# Side chain by side chain: a minibinder for ribonuclease VapC

The target is ribonuclease VapC from Actinomycetes: MLVLDTSGAFAAIDRAAEDHGAARRILEAEKGPILLSPFVLAELDYLLLTRIGLRAETDYLREVTYGTYDLVPMARQEIVEATDVILRYADMKVGLADASIAVLAARYETTRVLTLDQRHFRAMKPLWGDAFTVLPADLN

The starting design is a 74-residue minibinder: SVAELVAELLQQFRFAYLRLRDEHPGSPASDEETYTFKDLFYREIDRLVAAGASAEEMRAASEQLIRELRRLIV

Structure prediction before any mutation:
């Protein structure tokens, strides 16, 4: 089971990214559900449109609609929990998307995150488990 | 279920596409050509589901489309 962060998911798509191959291999190797926060999807949508183009953006949205990713609904209670994370890490300026990853990870009892943002996910204590597994960086 | 089979075939196609692009960085196929081919893959899968195709028929069609994708990229 793997939770997507914007930076890691975008690197897996953007063939020019330094970490593209590593990010792609993490996604290819995942046998469990690939979990997607709606707030991460909104960030990724913007990056796909502005950095690659409309075809990349709409193609990714189609993959989401076909069930390639588990798009997890987030309602008022999840926003309450995400706000608590934001306030706990106010000095780091953790945004809603990063906070939603922590909430989502705890809900599904996983610590595995596909992200290039080691600073945030190493400093942030997960709501469930001892520490985030920051992929691809934590591979041996 | 049909929905689970469709998700499996789309995942297989995604990995074939990503692997082929990574293994052939000098490929003459443009991004537009490969997105157009991916659109064809989705339309064919939807057509087969609507026609009540068997799992065997759907897997065979997916494999054929992946071979055509390879010819486009390689």
């Amino acid at each position: 089971m793997l939770v997507l962060d914007t930076s890691g998911a975008f690197a897996a798509i953007d063939r020019a990214a330094e970490d593209h191959g590593a990010a792609r291999r993490i996604l290819e190797a995942e046998k469990g559900p690939i979990l997607l926060s709606p707030f991460v999807l909104a960030e990724l949508d913007y990056l796909l449109l502005t950095r690659i183009g409309l075809r990349a953006e709409t193609d990714y949205l189609r993959e989401v609609t076909y069930g390639t990713y588990d798009l997890v609904p987030m309602a008022r209670q999840e926003i309450v929990e995400a706000t608590d994370v934001i306030l706990r890490y106010a000095d780091m300026k953790v945004g809603l998307a990063d906070a939603s990853i922590a909430v989502l990870a705890a809900r599904y009892e996983t610590t595995r995150v596909l992200t290039l943002d080691q600073r945030h996910f190493r400093a942030m204590k997960p709501l469930w488990g001892d520490a985030f597994t920051v992929l691809p960086a934590d591979l041996n | 279920s049909v929905a689970e089979l469709v998700a499996e075939l789309l995942q297989q196609f995604r990995f074939a596409y990503l692997r082929l692009r990574d293994e052939h960085p000098g490929s003459p196929a443009s991004d537009e050509e490969t997105y157009t081919f991916k659109d064809l893959f989705y339309r064919e899968i939807d057509r087969l589901v609507a026609a009540g195709a068997s799992a065997e028929e759907m897997r065979a069609a997916s494999e054929q489309l992946i071979r055509e994708l390879r010819r486009l990229i390689v």

The site is largely helical and rich in charge. The binder's first helix runs past target residues R15, R24, L27 and E28 and the loop around T68. Its second helix faces the target helix carrying R55, D59, R62, E63 and Y66.

None of these binders was made or assayed; all structures and binding effects are predictions. Each design makes one edit to the reference, the best design so far, and is compared with it. An edit is carried forward only if its design becomes the reference.

## The near end of the second helix

D31A lowers predicted affinity sharply. The binder's aspartate forms a salt bridge with target R15, and with alanine there the complex cannot be modelled with confidence. Losing a negative charge beside an arginine may contribute, but the uncertain model leaves the cause open.

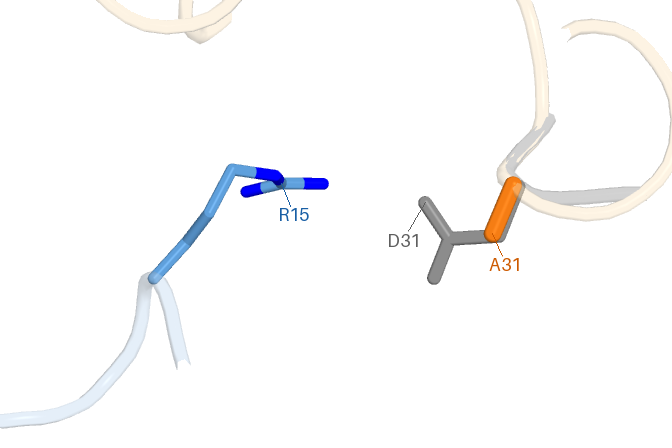
D31A overlaid on the reference pose, with the old side chain in gray, the new one in orange and target R15 in blue. Here and below, any dashes link polar atoms that lie close in one sampled model; the text counts only contacts that most of the models share.

Y35H is also predicted to bind far worse. The tyrosine lies against target R55, A56 and D59, whereas the histidine design has no reliable placement. A smaller, more polar ring probably covers this stretch of helix less well.

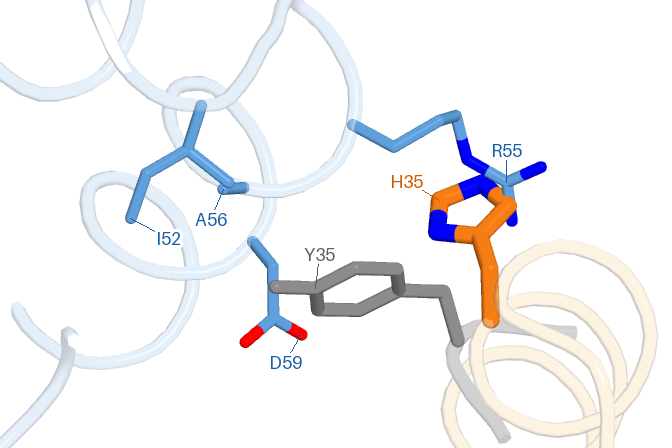
Y35H overlaid on the reference pose, beside target I52, R55, A56 and D59.

## The first helix, from L27 to the T68 loop

With F15R, predicted affinity decreases. The phenylalanine rests on target L27 and E28, and the position of the edited binder is uncertain. Although arginine could in principle pair with E28, this patch seems to prefer a nonpolar ring.

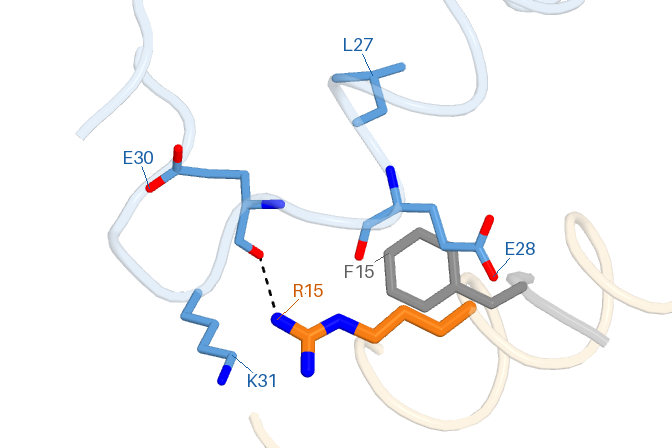
F15R near target L27, E28, E30 and K31.

L10S brings a large predicted gain and becomes the reference. Leucine leans on target Y66, while serine hydrogen-bonds to target T68. Binder Q11 now also touches T68 and bonds to its backbone, and binder F15 reaches target I34. A small polar residue may let the helix settle closer to the loop. The salt bridge from binder D31 to target R15 disappears, so that pairing is apparently dispensable here.

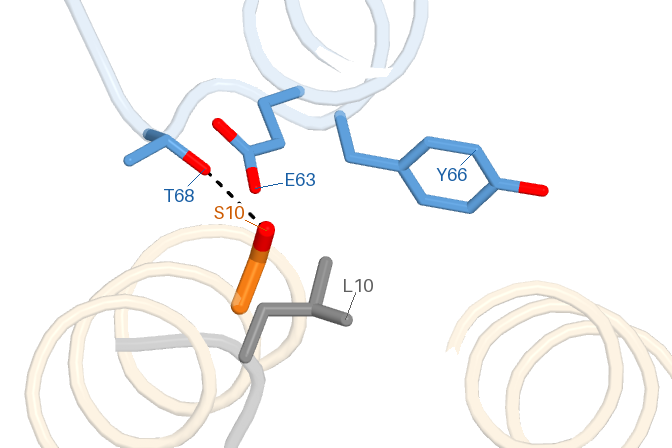
L10S with target E63, Y66 and T68.

The F15Y design scores below this new reference. Tyrosine keeps the contacts with target L27 and E28 and adds a hydrogen bond to the L27 backbone, but loses target I34. The new bond seemingly does not repay the cost of putting a hydroxyl into a nonpolar patch.

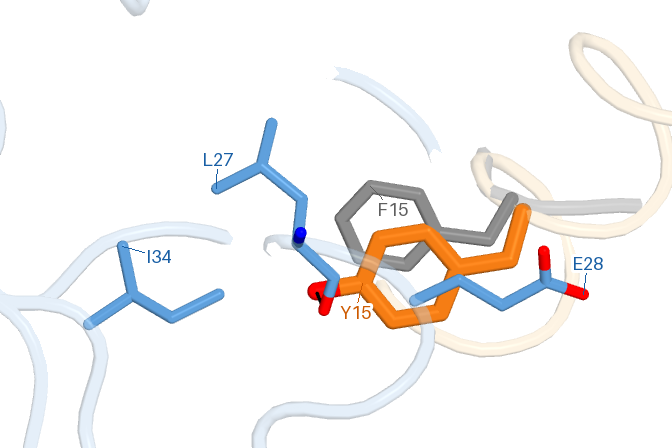
F15Y beside target L27, E28 and I34.

## The middle of the site

K38M, on the second helix, leaves predicted affinity about the same and is not kept. Lysine forms salt bridges with target D59 and E63, while methionine only grazes D59 and R62. Exposed charge pairs often contribute little because water competes for both partners, which may be the case here.

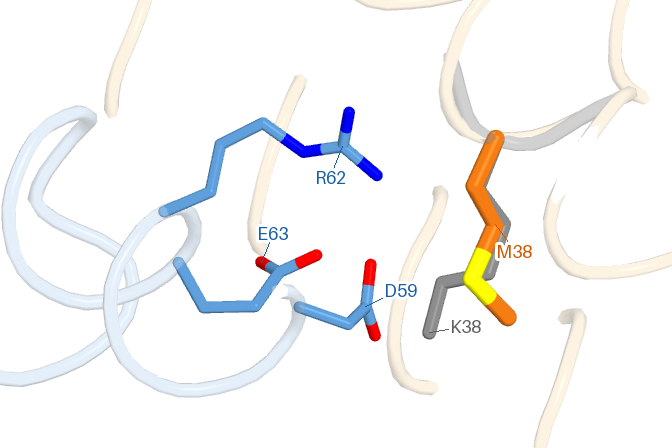
K38M facing target D59, R62 and E63.

Back on the first helix, L18Y is predicted to bind better and joins L10S in the reference. Leucine contacts only target R24, but tyrosine spans both R24 and I13. The longer aromatic side chain plausibly buries more surface. Elsewhere, binder T36 gains a hydrogen bond to target R55, while binder S10 loses its bond to target T68.

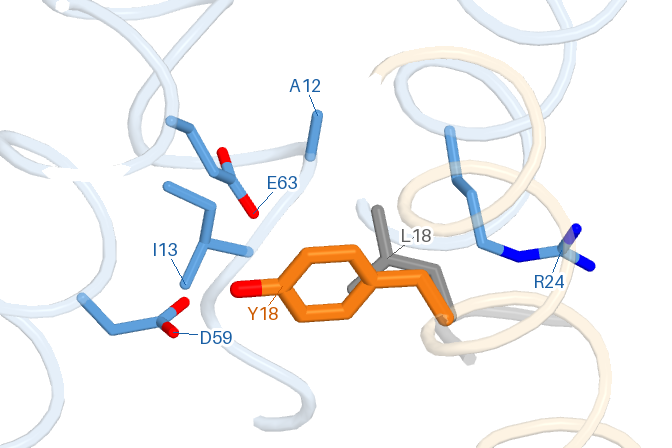
L18Y among target A12, I13, R24, D59 and E63.

At the same position, Y18H gives a predicted loss. Histidine keeps target R24 but, like leucine, misses I13. That supports the idea that tyrosine's advantage lies in its reach.

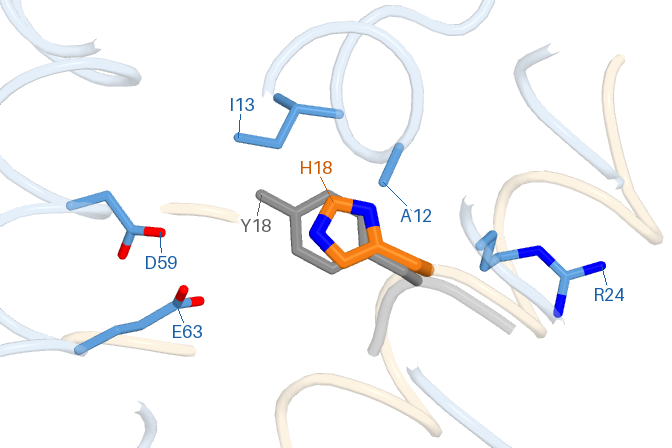
Y18H among target A12, I13, R24, D59 and E63.

Predicted affinity is much lower with R19T. The arginine lies along target R24 and E28 and forms a salt bridge with the glutamate. Threonine manages only a hydrogen bond to E28, and binder F15 and Y18 lose target L27 and R24, respectively. The long, positive side chain may therefore steady its neighbours as well.

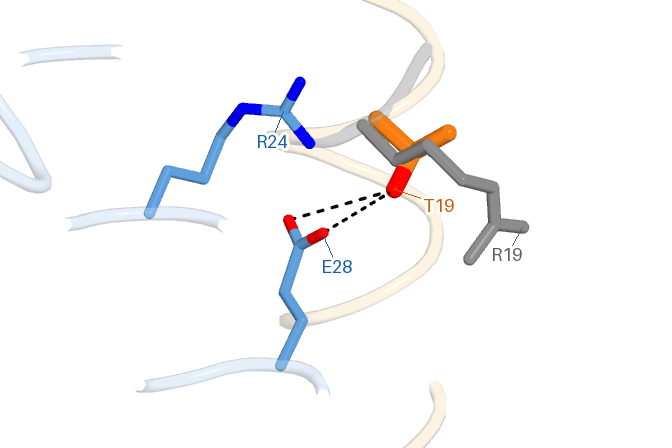
R19T with target R24 and E28.

## Around Y66 and the target's loops

Y42F, on the second helix, scores far below the reference. Phenylalanine sits against target R62 and Y66 just as tyrosine does, so the local contacts do not explain the drop. Farther off, binder T36 loses its bond to target R55, and binder K38 fits less closely against target E63.

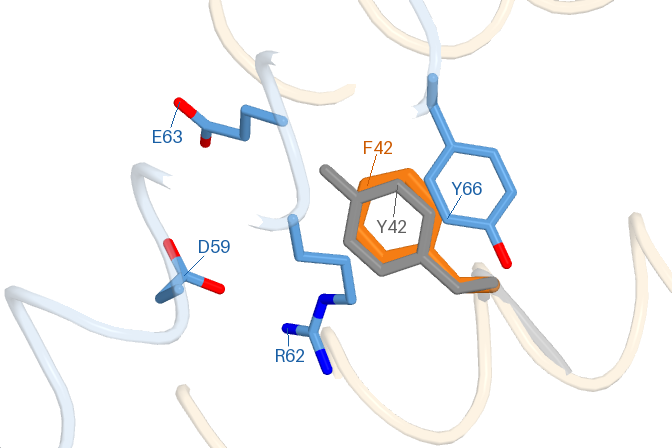
Y42F beside target D59, R62, E63 and Y66.

R21D, on the first helix, causes a large predicted loss. The binder's arginine lies against target R15 despite their shared charge, and hydrogen-bonds to target H20 and the backbone of I13. Aspartate makes a salt bridge with R15 but gives up both bonds, and binder Y18 slips off I13. That network appears to be worth more than a matched pair of charges.

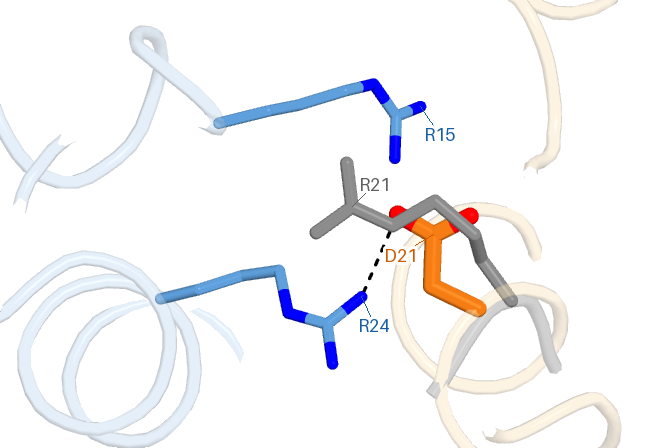
R21D near target R15 and R24, with the reference binder overlaid on the new pose.

Early in the first helix, A7V decreases predicted affinity steeply. Both alanine and valine touch target G67, but with valine, binder Q11 loses its contact and backbone hydrogen bond with target T68. The branched side chain may prop the helix away from the loop.

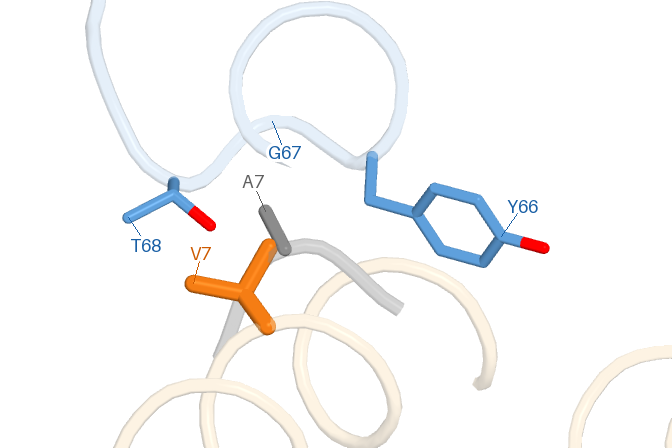
A7V next to target Y66, G67 and T68.

Y42E is predicted to bind much worse. Glutamate retains the contacts with target R62 and Y66 and adds a salt bridge to R62, but it also comes close to the negative target D59. Repulsion could play a part, though it cannot account for Y42F. Together, the two designs suggest that this position needs both the ring and its hydroxyl.

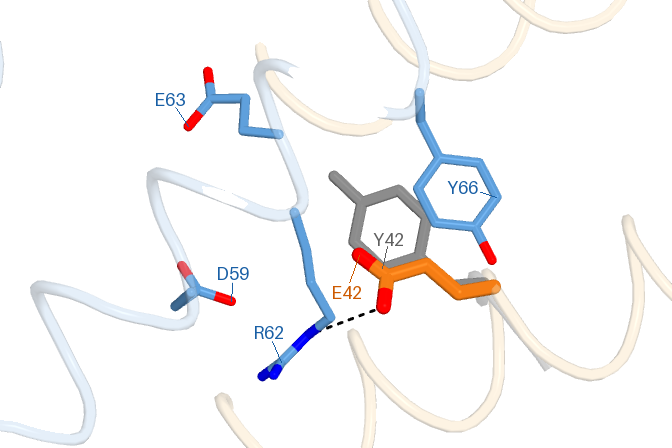
Y42E beside target D59, R62, E63 and Y66.

One turn farther along the second helix, D46F yields far lower predicted affinity. Aspartate touches target Y66 and hydrogen-bonds to it. Phenylalanine cannot make that bond and may be too bulky, but its modelled complex is too uncertain to tell.

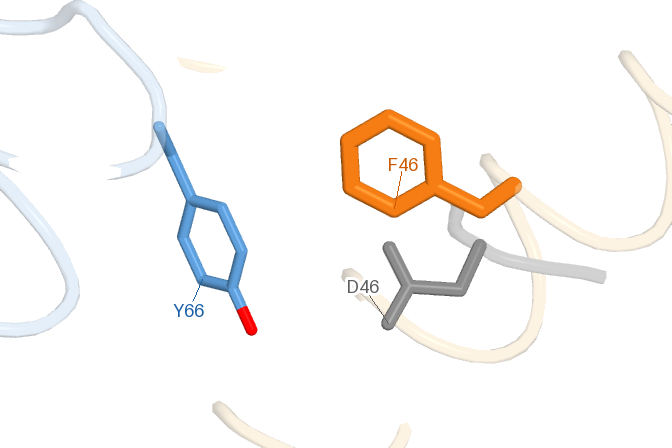
D46F with target Y66.

## The centre of the first helix

F15R, now in a binder carrying L10S and L18Y, produces a large predicted loss. Phenylalanine nestles against target L27, E28 and I34, whereas arginine merely brushes target E28, E30 and K31. Binder R14 also shifts, losing its salt bridge to target E63. As with the earlier edits here, the likeliest reading is that the patch wants a nonpolar ring.

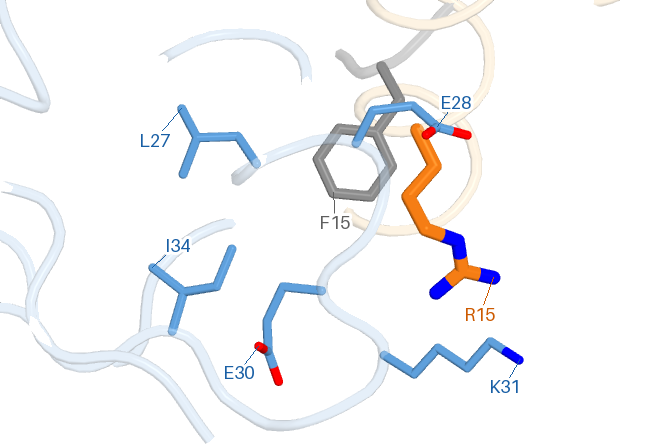
F15R among target L27, E28, E30, K31 and I34.

With R14S, predicted affinity increases, and this design becomes the reference. Arginine contacts target E63 and T68, with a salt bridge to E63 and a hydrogen bond to Y69. Serine makes just a hydrogen bond to E63. Binder S10 gains contact with target Y66, while binder D22 loses its salt bridge to target R24. The contacts alone do not explain the gain, though a short side chain may ease crowding.

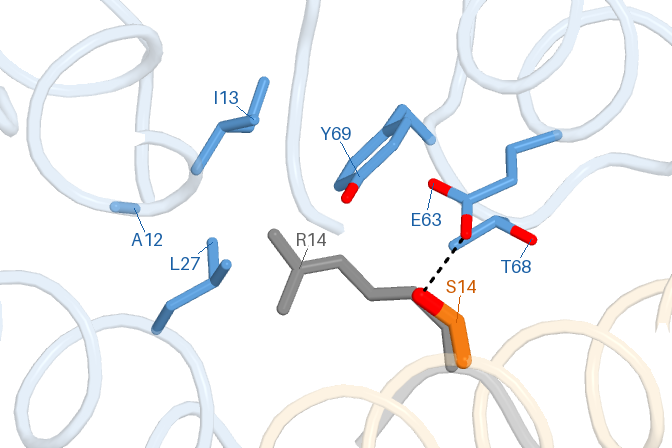
R14S with target A12, I13, L27, E63, T68 and Y69.

## The interface as a whole

The best design carries L10S, R14S and L18Y. It is predicted to bind far better than the start, and its interface is modelled with confidence.

Its sequence is: SVAELVAELSQQFSFAYYRLRDEHPGSPASDEETYTFKDLFYREIDRLVAAGASAEEMRAASEQLIRELRRLIV

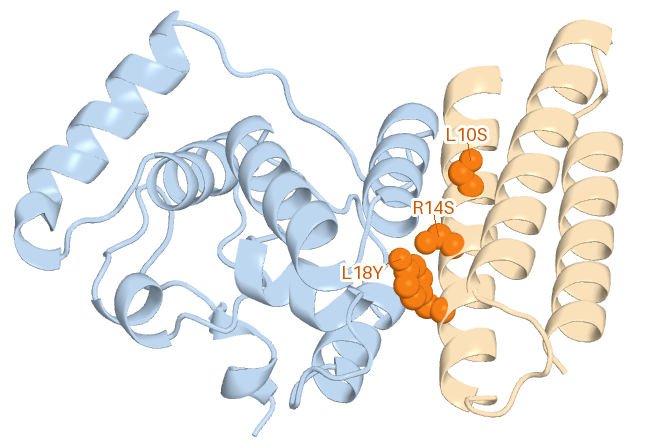
The final complex, with the target in pale blue, the binder in pale orange and the side chains from L10S, R14S and L18Y as orange spheres.

On the binder's first helix, the predictions favor small residues facing the target's E63 to T68 stretch. These are A7, S10 and S14, with binder Q11 bonding to the loop backbone. Farther along, they favor large side chains: F15 on target L27, Y18 reaching target I13, R19 paired with target E28, and R21 bonding to the target backbone at I13.

On the second helix, they favor tyrosines at 35 and 42 against the target's R55 to Y66 helix, and aspartates at 31 and 46. Binder E32 and D39 pair with target arginines but are never varied, and position 38 accepts methionine about as well as lysine.

The predictions argue against extra bulk at binder position 7, polar groups at 15, and shorter side chains at 18, 19 and 21. They also warn against trading a good fit for a single new salt bridge or hydrogen bond, since R21D, Y42E and F15Y each gain one and still lower predicted affinity.